# Designing a minibinder against a Sphingomonas CcdB family protein

Target, a CcdB family protein from Sphingomonas sp.: MAQFDAVKLRSGEFVVVLQSDLVDYLPTRLVAPLVPIDEAPSKVDRLNPIVTIDGRQYLIAVHLAATVPARQIGPTEMMLRDYDFMIKAALDILISGF

Starting binder, 88 residues: SSPSDYADMTAAERREMIAIYRQNIAALKKNNEKFRAFLLEEAKEAEASGDPEGLTKEEAEEIHAFVTRIMERMIKQLRKFIADNENA

Predicted structure:
Amino acid sequence: MAQFDAVKLRSGEFVVVLQSDLVDYLPTRLVAPLVPIDEAPSKVDRLNPIVTIDGRQYLIAVHLAATVPARQIGPTEMMLRDYDFMIKAALDILISGF
Amino acid sequence: SSPSDYADMTAAERREMIAIYRQNIAALKKNNEKFRAFLLEEAKEAEASGDPEGLTKEEAEEIHAFVTRIMERMIKQLRKFIADNENA
């Protein structure tokens, strides 16, 4: 499991790991939900990254980032590192400007 | 998730997870309200500048309603864990 991996939690939620690999010794991880965009309103992508996983589009709801125990993290479904600048830009808004 | 998914947890670990999940619920609600305020400010600025591609107030409320439903599902699962484990 690495930063920007898409994983399922043991409870079944699909999430992206936001936590830096530099602090992988911590017992917790910061994650954000991956949500199918099938019913999303127009312009949802203005403030939320959209990623493609296995041909399906998902929104990363960055402002809904939450802390989970590391043991909740299941196997990696996909590595989203190619989207790292997009995800980091959305995180920067969360950190800097809400 | 079922109690068997967490059968290897100590009582101390269970209490720690409950505390984390309670903090998550509080943070999710607060951040979702801040997100709504941010969307409405973006819409206000777009209206003031006359930006035809800018976010409208109606679009801001629709986006907030969508992400609120996501937040509510997350909170429901967190509350279920807390309820299942705080009196065990």

The target site combines strand residues such as V35, T67 and V68, loops bearing P41, K43, H63 and L64, and the helical residues R71 and Q72. The binder meets it with two helices, their connecting loop and an N-terminal loop. All structures and outcomes here are computed by a model, and none is measured.

Each design is built on the best so far, the current lead, and compared with it. Mutated positions always belong to the binder.

## The two helices and their connecting loop

What comes of D to E at position 5 with F to Y at position 35? Predicted binding is about the same, and the starting design remains the current lead. In helix 1, the new hydroxyl-bearing ring hydrogen bonds to target D45 and N48 and keeps touching L47 and H63, but leaves F98. Binder E5 gives up a backbone hydrogen bond to target R10. Gains and losses may cancel.

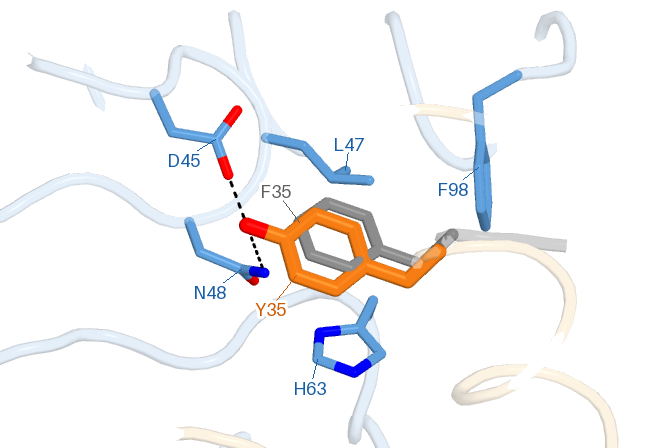
F to Y at position 35 near target D45, L47, N48, H63 and F98, with the old side chain gray, the new one orange and target residues blue. These views use one predicted model apiece and draw its polar contacts as dashes; the discussion ignores those that don't recur across predictions.

How does helix 2 respond to F to A at position 66 and M to I at position 74? The predicted loss is large, and the pair is dropped. Binder F66 lay against target A40 and P41, and M74 against target P33 and L64. Removing a ring and shortening a flexible chain could weaken both patches, but the model cannot place this binder reliably.

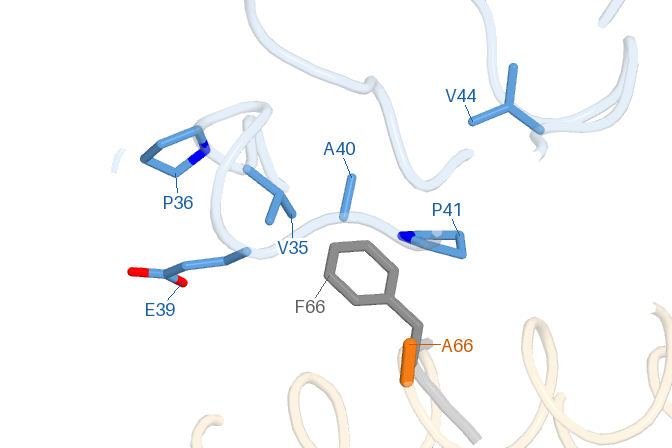
F to A at position 66, with target V35, E39, A40 and P41.

What about L to N at position 39, L to Q at position 55 and R to F at position 73? This design is predicted to destabilize the complex severely and is discarded. Binder L55, in the connecting loop, rested on target K43, while the other two only grazed target L47 and V35. Making two leucines polar might disturb the binder's own packing, though no dependable pose is available to check.

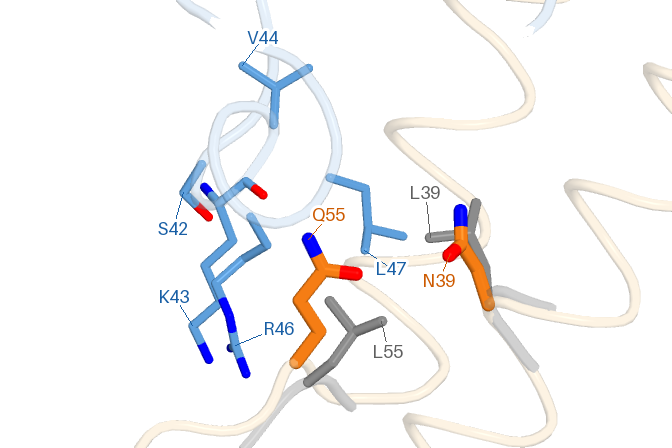
L to Q at position 55 and L to N at position 39, overlaid on the earlier design's pose near target K43, R46 and L47.

What does F to Y at position 66 do alone? Predicted binding is weaker, so phenylalanine stays. Tyrosine still covers target A40 and P41 and also reaches V44, while binder I63 loses target P41. The hydroxyl finds no hydrogen bond partner on the target, which suggests it is a burden on this nonpolar patch.

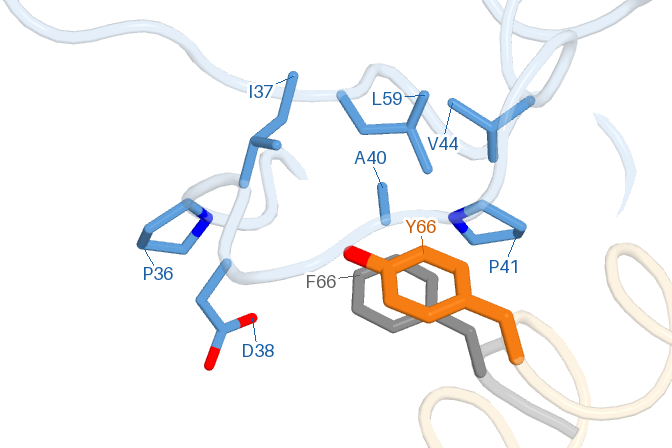
F to Y at position 66, with target A40, P41 and V44.

What follows from E to D at position 53, V to F at position 67 and N to L at position 85? The result is a predicted gain, and this design becomes the current lead. In helix 2, valine reached only target H63, whereas phenylalanine meets V44, L59, A61, H63 and L64. Position 53 still skims target K43 and R46, and position 85 has no lasting contact. Filling a mostly hydrophobic pocket is the likeliest explanation, although the mutations are not separated and salt bridges also shift elsewhere.

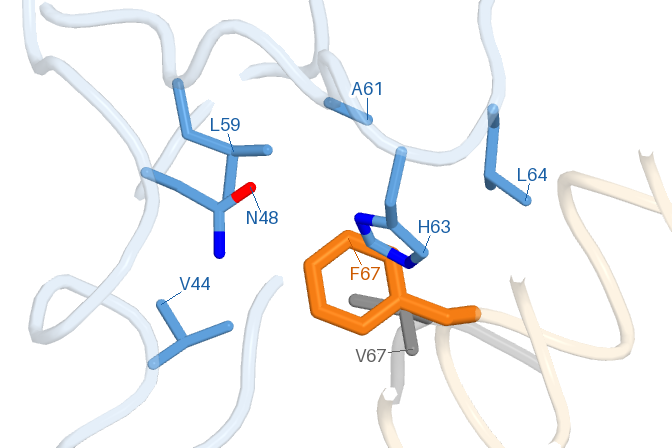
V to F at position 67, among target V44, L59, A61, H63 and L64.

How do D to E at position 53 and E to L at position 59 fare? Predicted binding hardly moves, and neither is kept. Leucine still lies against target K43 but cannot form the salt bridge. Binder E53 gains backbone hydrogen bonds to target K43 and R46, while binder G54 loses its own to K43. The salt bridge appears dispensable in this combination.

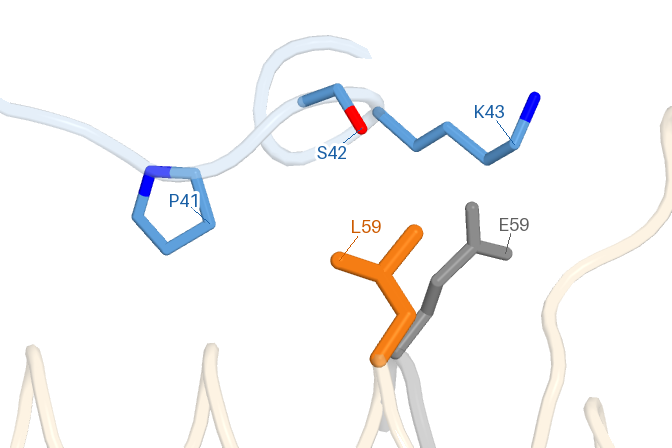
E to L at position 59, beside target P41, S42 and K43.

## Around target residues 64 to 72

What happens with L to M at position 28, I to A at position 63 and F to W at position 81? Together they are predicted to destabilize the complex, and the design is set aside. Methionine keeps leucine's contact with target L64. Alanine holds target P41 but loses V44, and tryptophan holds target V68 and Q72 but loses P69. Packing thins in several places, so no single mutation can be blamed.

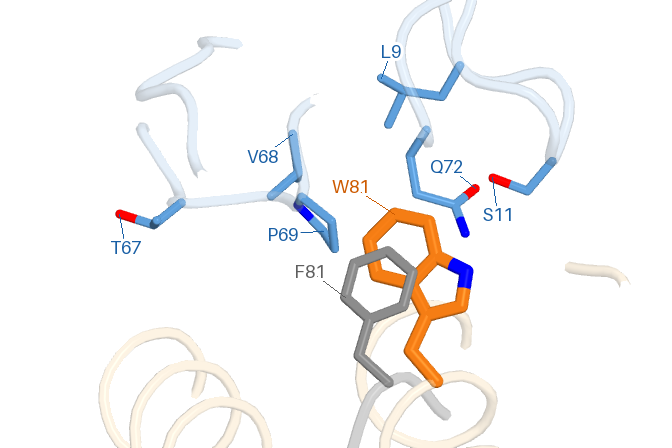
F to W at position 81, with target V68, P69 and Q72.

What is the effect of D to E at position 5, L to M at position 55 and I to L at position 70? Predicted binding is much weaker, and the current lead stands. Binder E5 trades a salt bridge with target R10 for contacts with R71 and Q72. Methionine loosens the loop's hold on target K43. At position 70 in helix 2, leucine keeps target L64 but loses P33 and V35. These shifts do not clearly explain so large a loss.

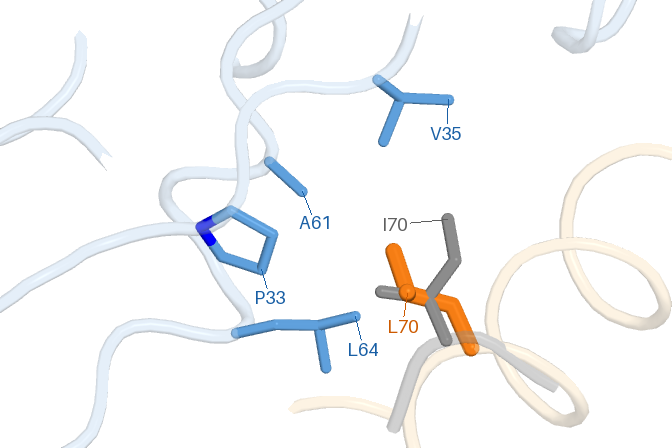
I to L at position 70, with target P33, V35 and L64.

What about N to S at position 24 together with I to A at position 63? This pair is predicted to stabilize the complex and becomes the current lead. In helix 1, serine preserves the hydrogen bond to the backbone of target T67 while shedding asparagine's packing against A66 and T67. Alanine again keeps only target P41. Binder Y21 gains target T28 and V68, so smaller side chains may let the helices settle differently. Neither mutation earns the credit alone.

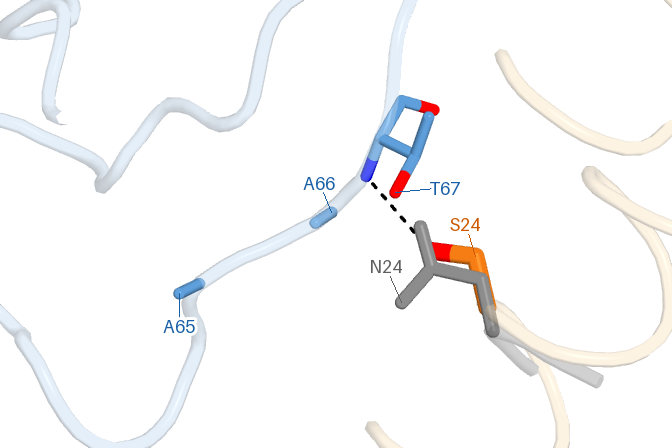
N to S at position 24, beside target A65, A66 and T67.

How does F to W at position 81 behave by itself? Predicted binding is essentially unchanged, so phenylalanine is retained. At this position in helix 2, both rings cover target V68, P69 and Q72. The surface seems to accept a larger aromatic without rewarding it, hinting that tryptophan did not drive the earlier loss, though the current lead has since changed.

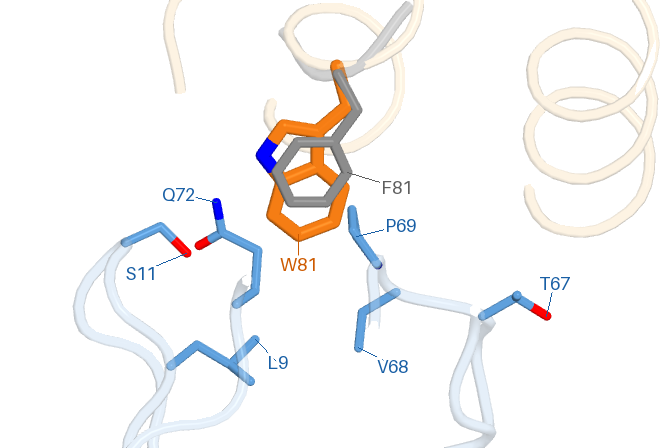
F to W at position 81, against target V68, P69 and Q72.

What comes of I to H at position 20, K to L at position 34 and M to W at position 71? A large predicted loss rules this design out. The original residues touched target T67, F98 and L64, respectively. Tryptophan might crowd target L64, and histidine brings polarity to a packing position, but the binder's placement is too uncertain to tell.

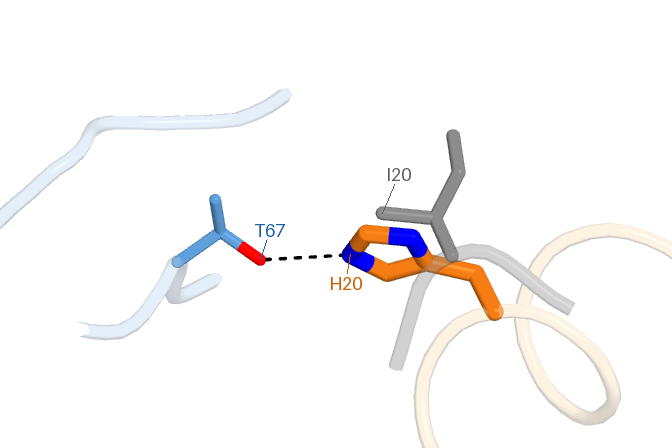
I to H at position 20, with target T67.

## The patch around target D45, H63 and F98

What do F to Y at position 35 and L to I at position 78 bring? The prediction stays level, and neither carries forward. Tyrosine again hydrogen bonds to target D45 and N48 and gives up F98. Position 78 only brushes target A66 and T67 with either residue. The new polar bonds may just repay the lost aromatic contact.

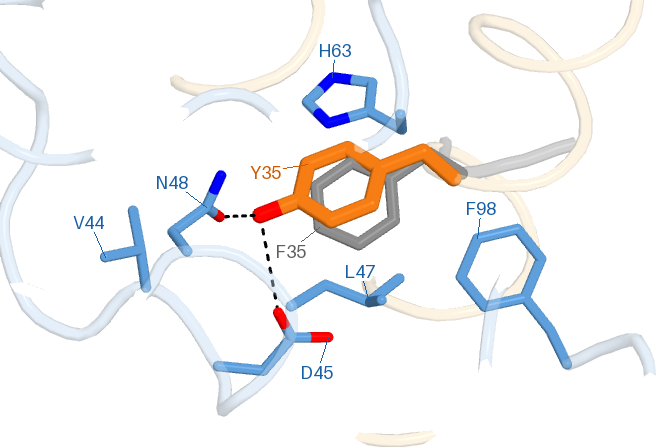
F to Y at position 35, with target D45, L47, N48, H63 and F98.

How about K to Y at position 34 with F to L at position 35? Predicted binding is weaker, and both are dropped. Tyrosine loses the contact lysine made with target F98. Leucine keeps target L47 and H63 but misses D45, N48 and F98. A broad ring probably spans this patch better, although either mutation could contribute.

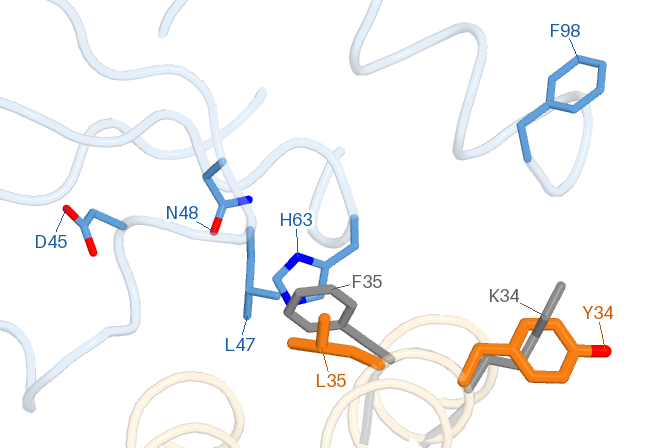
F to L at position 35 and K to Y at position 34, near target L47, H63 and F98.

What results from F to M at position 35 and F to T at position 67? The outcome is a predicted loss, leaving the current lead in place. Methionine retains target L47, H63 and F98 but not D45 or N48. Threonine touches only target H63, vacating the pocket by L59, A61 and L64. This fits the earlier gain when phenylalanine replaced the similarly small valine, though two rings are removed at once here.

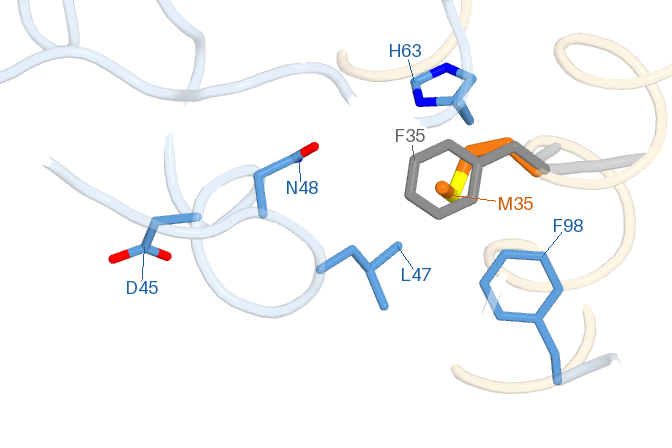
F to M at position 35, with target D45, L47, N48, H63 and F98.

What about D to E at position 5 and E to V at position 42? There is no clear predicted change, and the pair is not adopted. Valine removes a negative charge near target D45, which should ease repulsion. However, binder E5 loses the salt bridge to target R10 and the backbone hydrogen bond to R71, and binder F35 loses some packing. The effects may offset each other, or all be small.

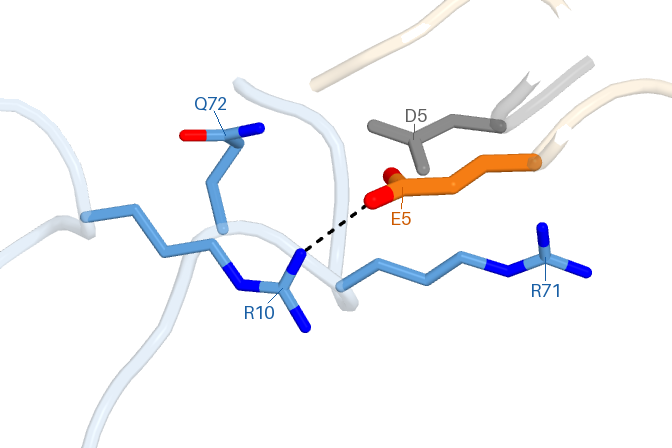
D to E at position 5, near target R10, R71 and Q72.

How does the complex take S to K at position 1, N to Q at position 31 and R to H at position 73? Predicted binding weakens, so none is kept. Lysine sits at the edge of target R10 and Q72, and glutamine turns a glancing contact with target L94 into packing. Histidine replaces a salt bridge to target E13 with a hydrogen bond and packing. Poorer charge pairing at positions 1 and 73 is a possible cause.

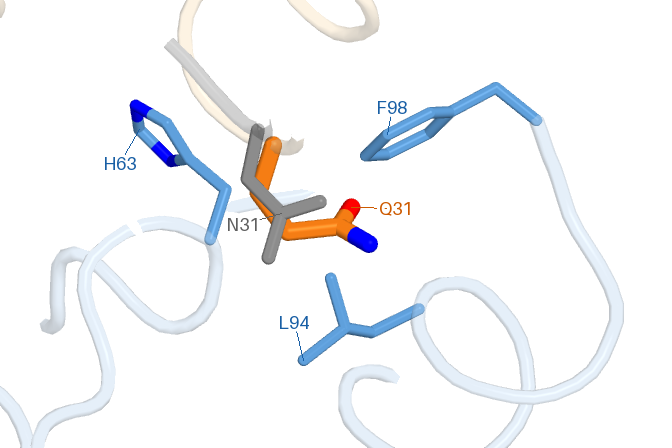
N to Q at position 31, with target H63, L94 and F98.

## The target's strands and the binder's N-terminal loop

What does I to T at position 70 do? Predicted binding holds steady, and isoleucine stays. Threonine, smaller but also branched near the backbone, keeps target P33 and L64 and loses V35. Losing V35 is therefore unlikely, on its own, to explain the large drop in the design carrying leucine here.

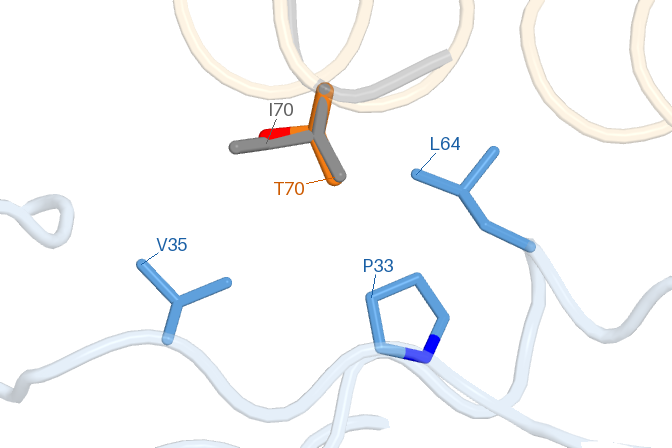
I to T at position 70, with target P33, V35 and L64.

And D to E at position 5 alone? The prediction is much the same, so aspartate remains. The longer side chain lies against target R71, in place of a salt bridge to R10 and a backbone hydrogen bond to R71. This loop seems to tolerate either acid, which points to the companion mutations in the earlier large loss involving binder E5.

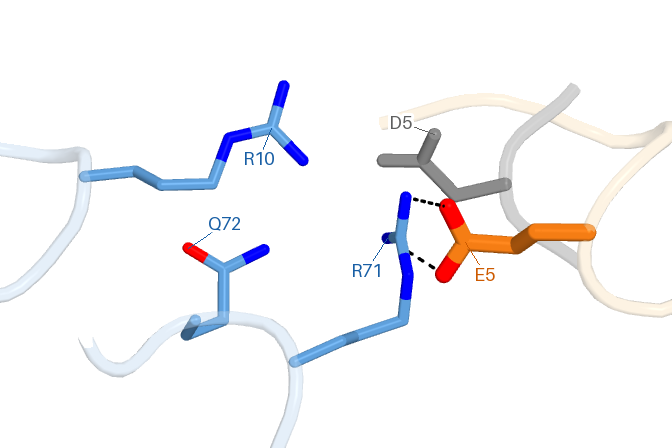
D to E at position 5, with target R10, R71 and Q72.

What happens with Y to L at position 21? Predicted binding is stronger, and this design becomes the current lead. In helix 1, leucine keeps target V68 and P69 while releasing T28 and T67. Binder Y6 now lies against target P69, and binder D5 and Y6 both hydrogen bond to target Q72. A compact hydrophobic side chain may suit this nonpolar spot while leaving room for the N-terminal loop.

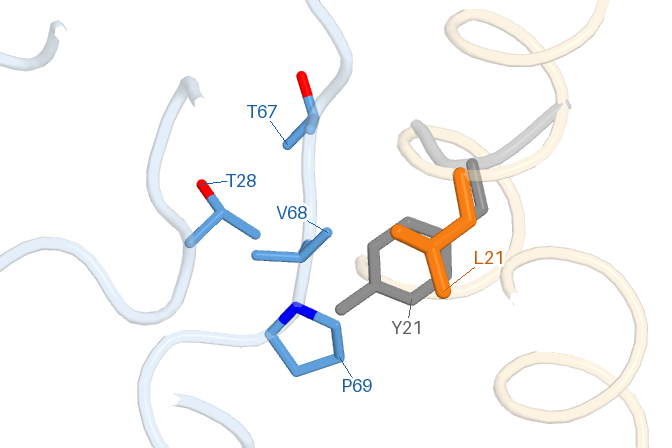
Y to L at position 21, with target T28, T67, V68 and P69.

## What this target wants from a binder

The best design overall: SSPSDYADMTAAERREMIAILRQSIAALKKNNEKFRAFLLEEAKEAEASGDPDGLTKEEAEEAHAFFTRIMERMIKQLRKFIADLENA

It carries Y to L at position 21, N to S at 24, E to D at 53, I to A at 63, V to F at 67 and N to L at 85. Its predicted binding is much stronger than the starting design's, and its interface is modelled with confidence.

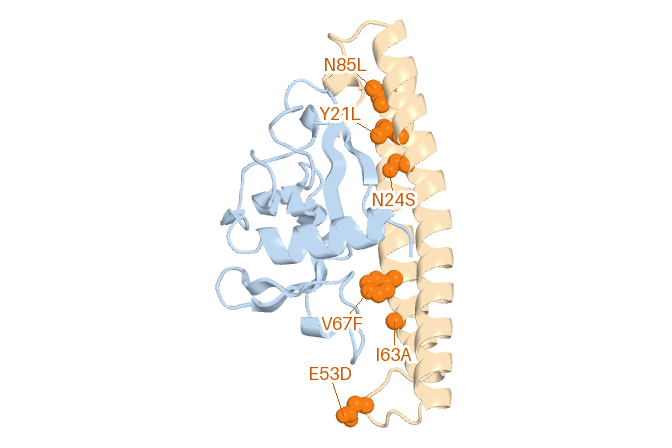
The whole final complex, with the target pale blue, the binder pale orange and side chains that differ from the start as orange spheres.

The predictions favor an aromatic center: phenylalanine at 67 in the pocket by target L59, A61, H63 and L64, phenylalanine at 66 over target A40 and P41, and phenylalanine or tyrosine at 35 by target L47 and H63. Along target T67 to P69, they favor leucine at 21 and accept either phenylalanine or tryptophan at 81. Serine at 24, bonded to the backbone of target T67, and alanine at 63 are favored as a pair.

The polar rim appears more forgiving, with no predicted gain from the mutations tried at 5, 42 and 59. The predictions argue against tyrosine at 66. Less directly, since these mutations come in combinations, they caution against small residues at 66 or 67, nonaromatic residues at 35, and replacing binder L55 beside target K43 or R73 beside target E13.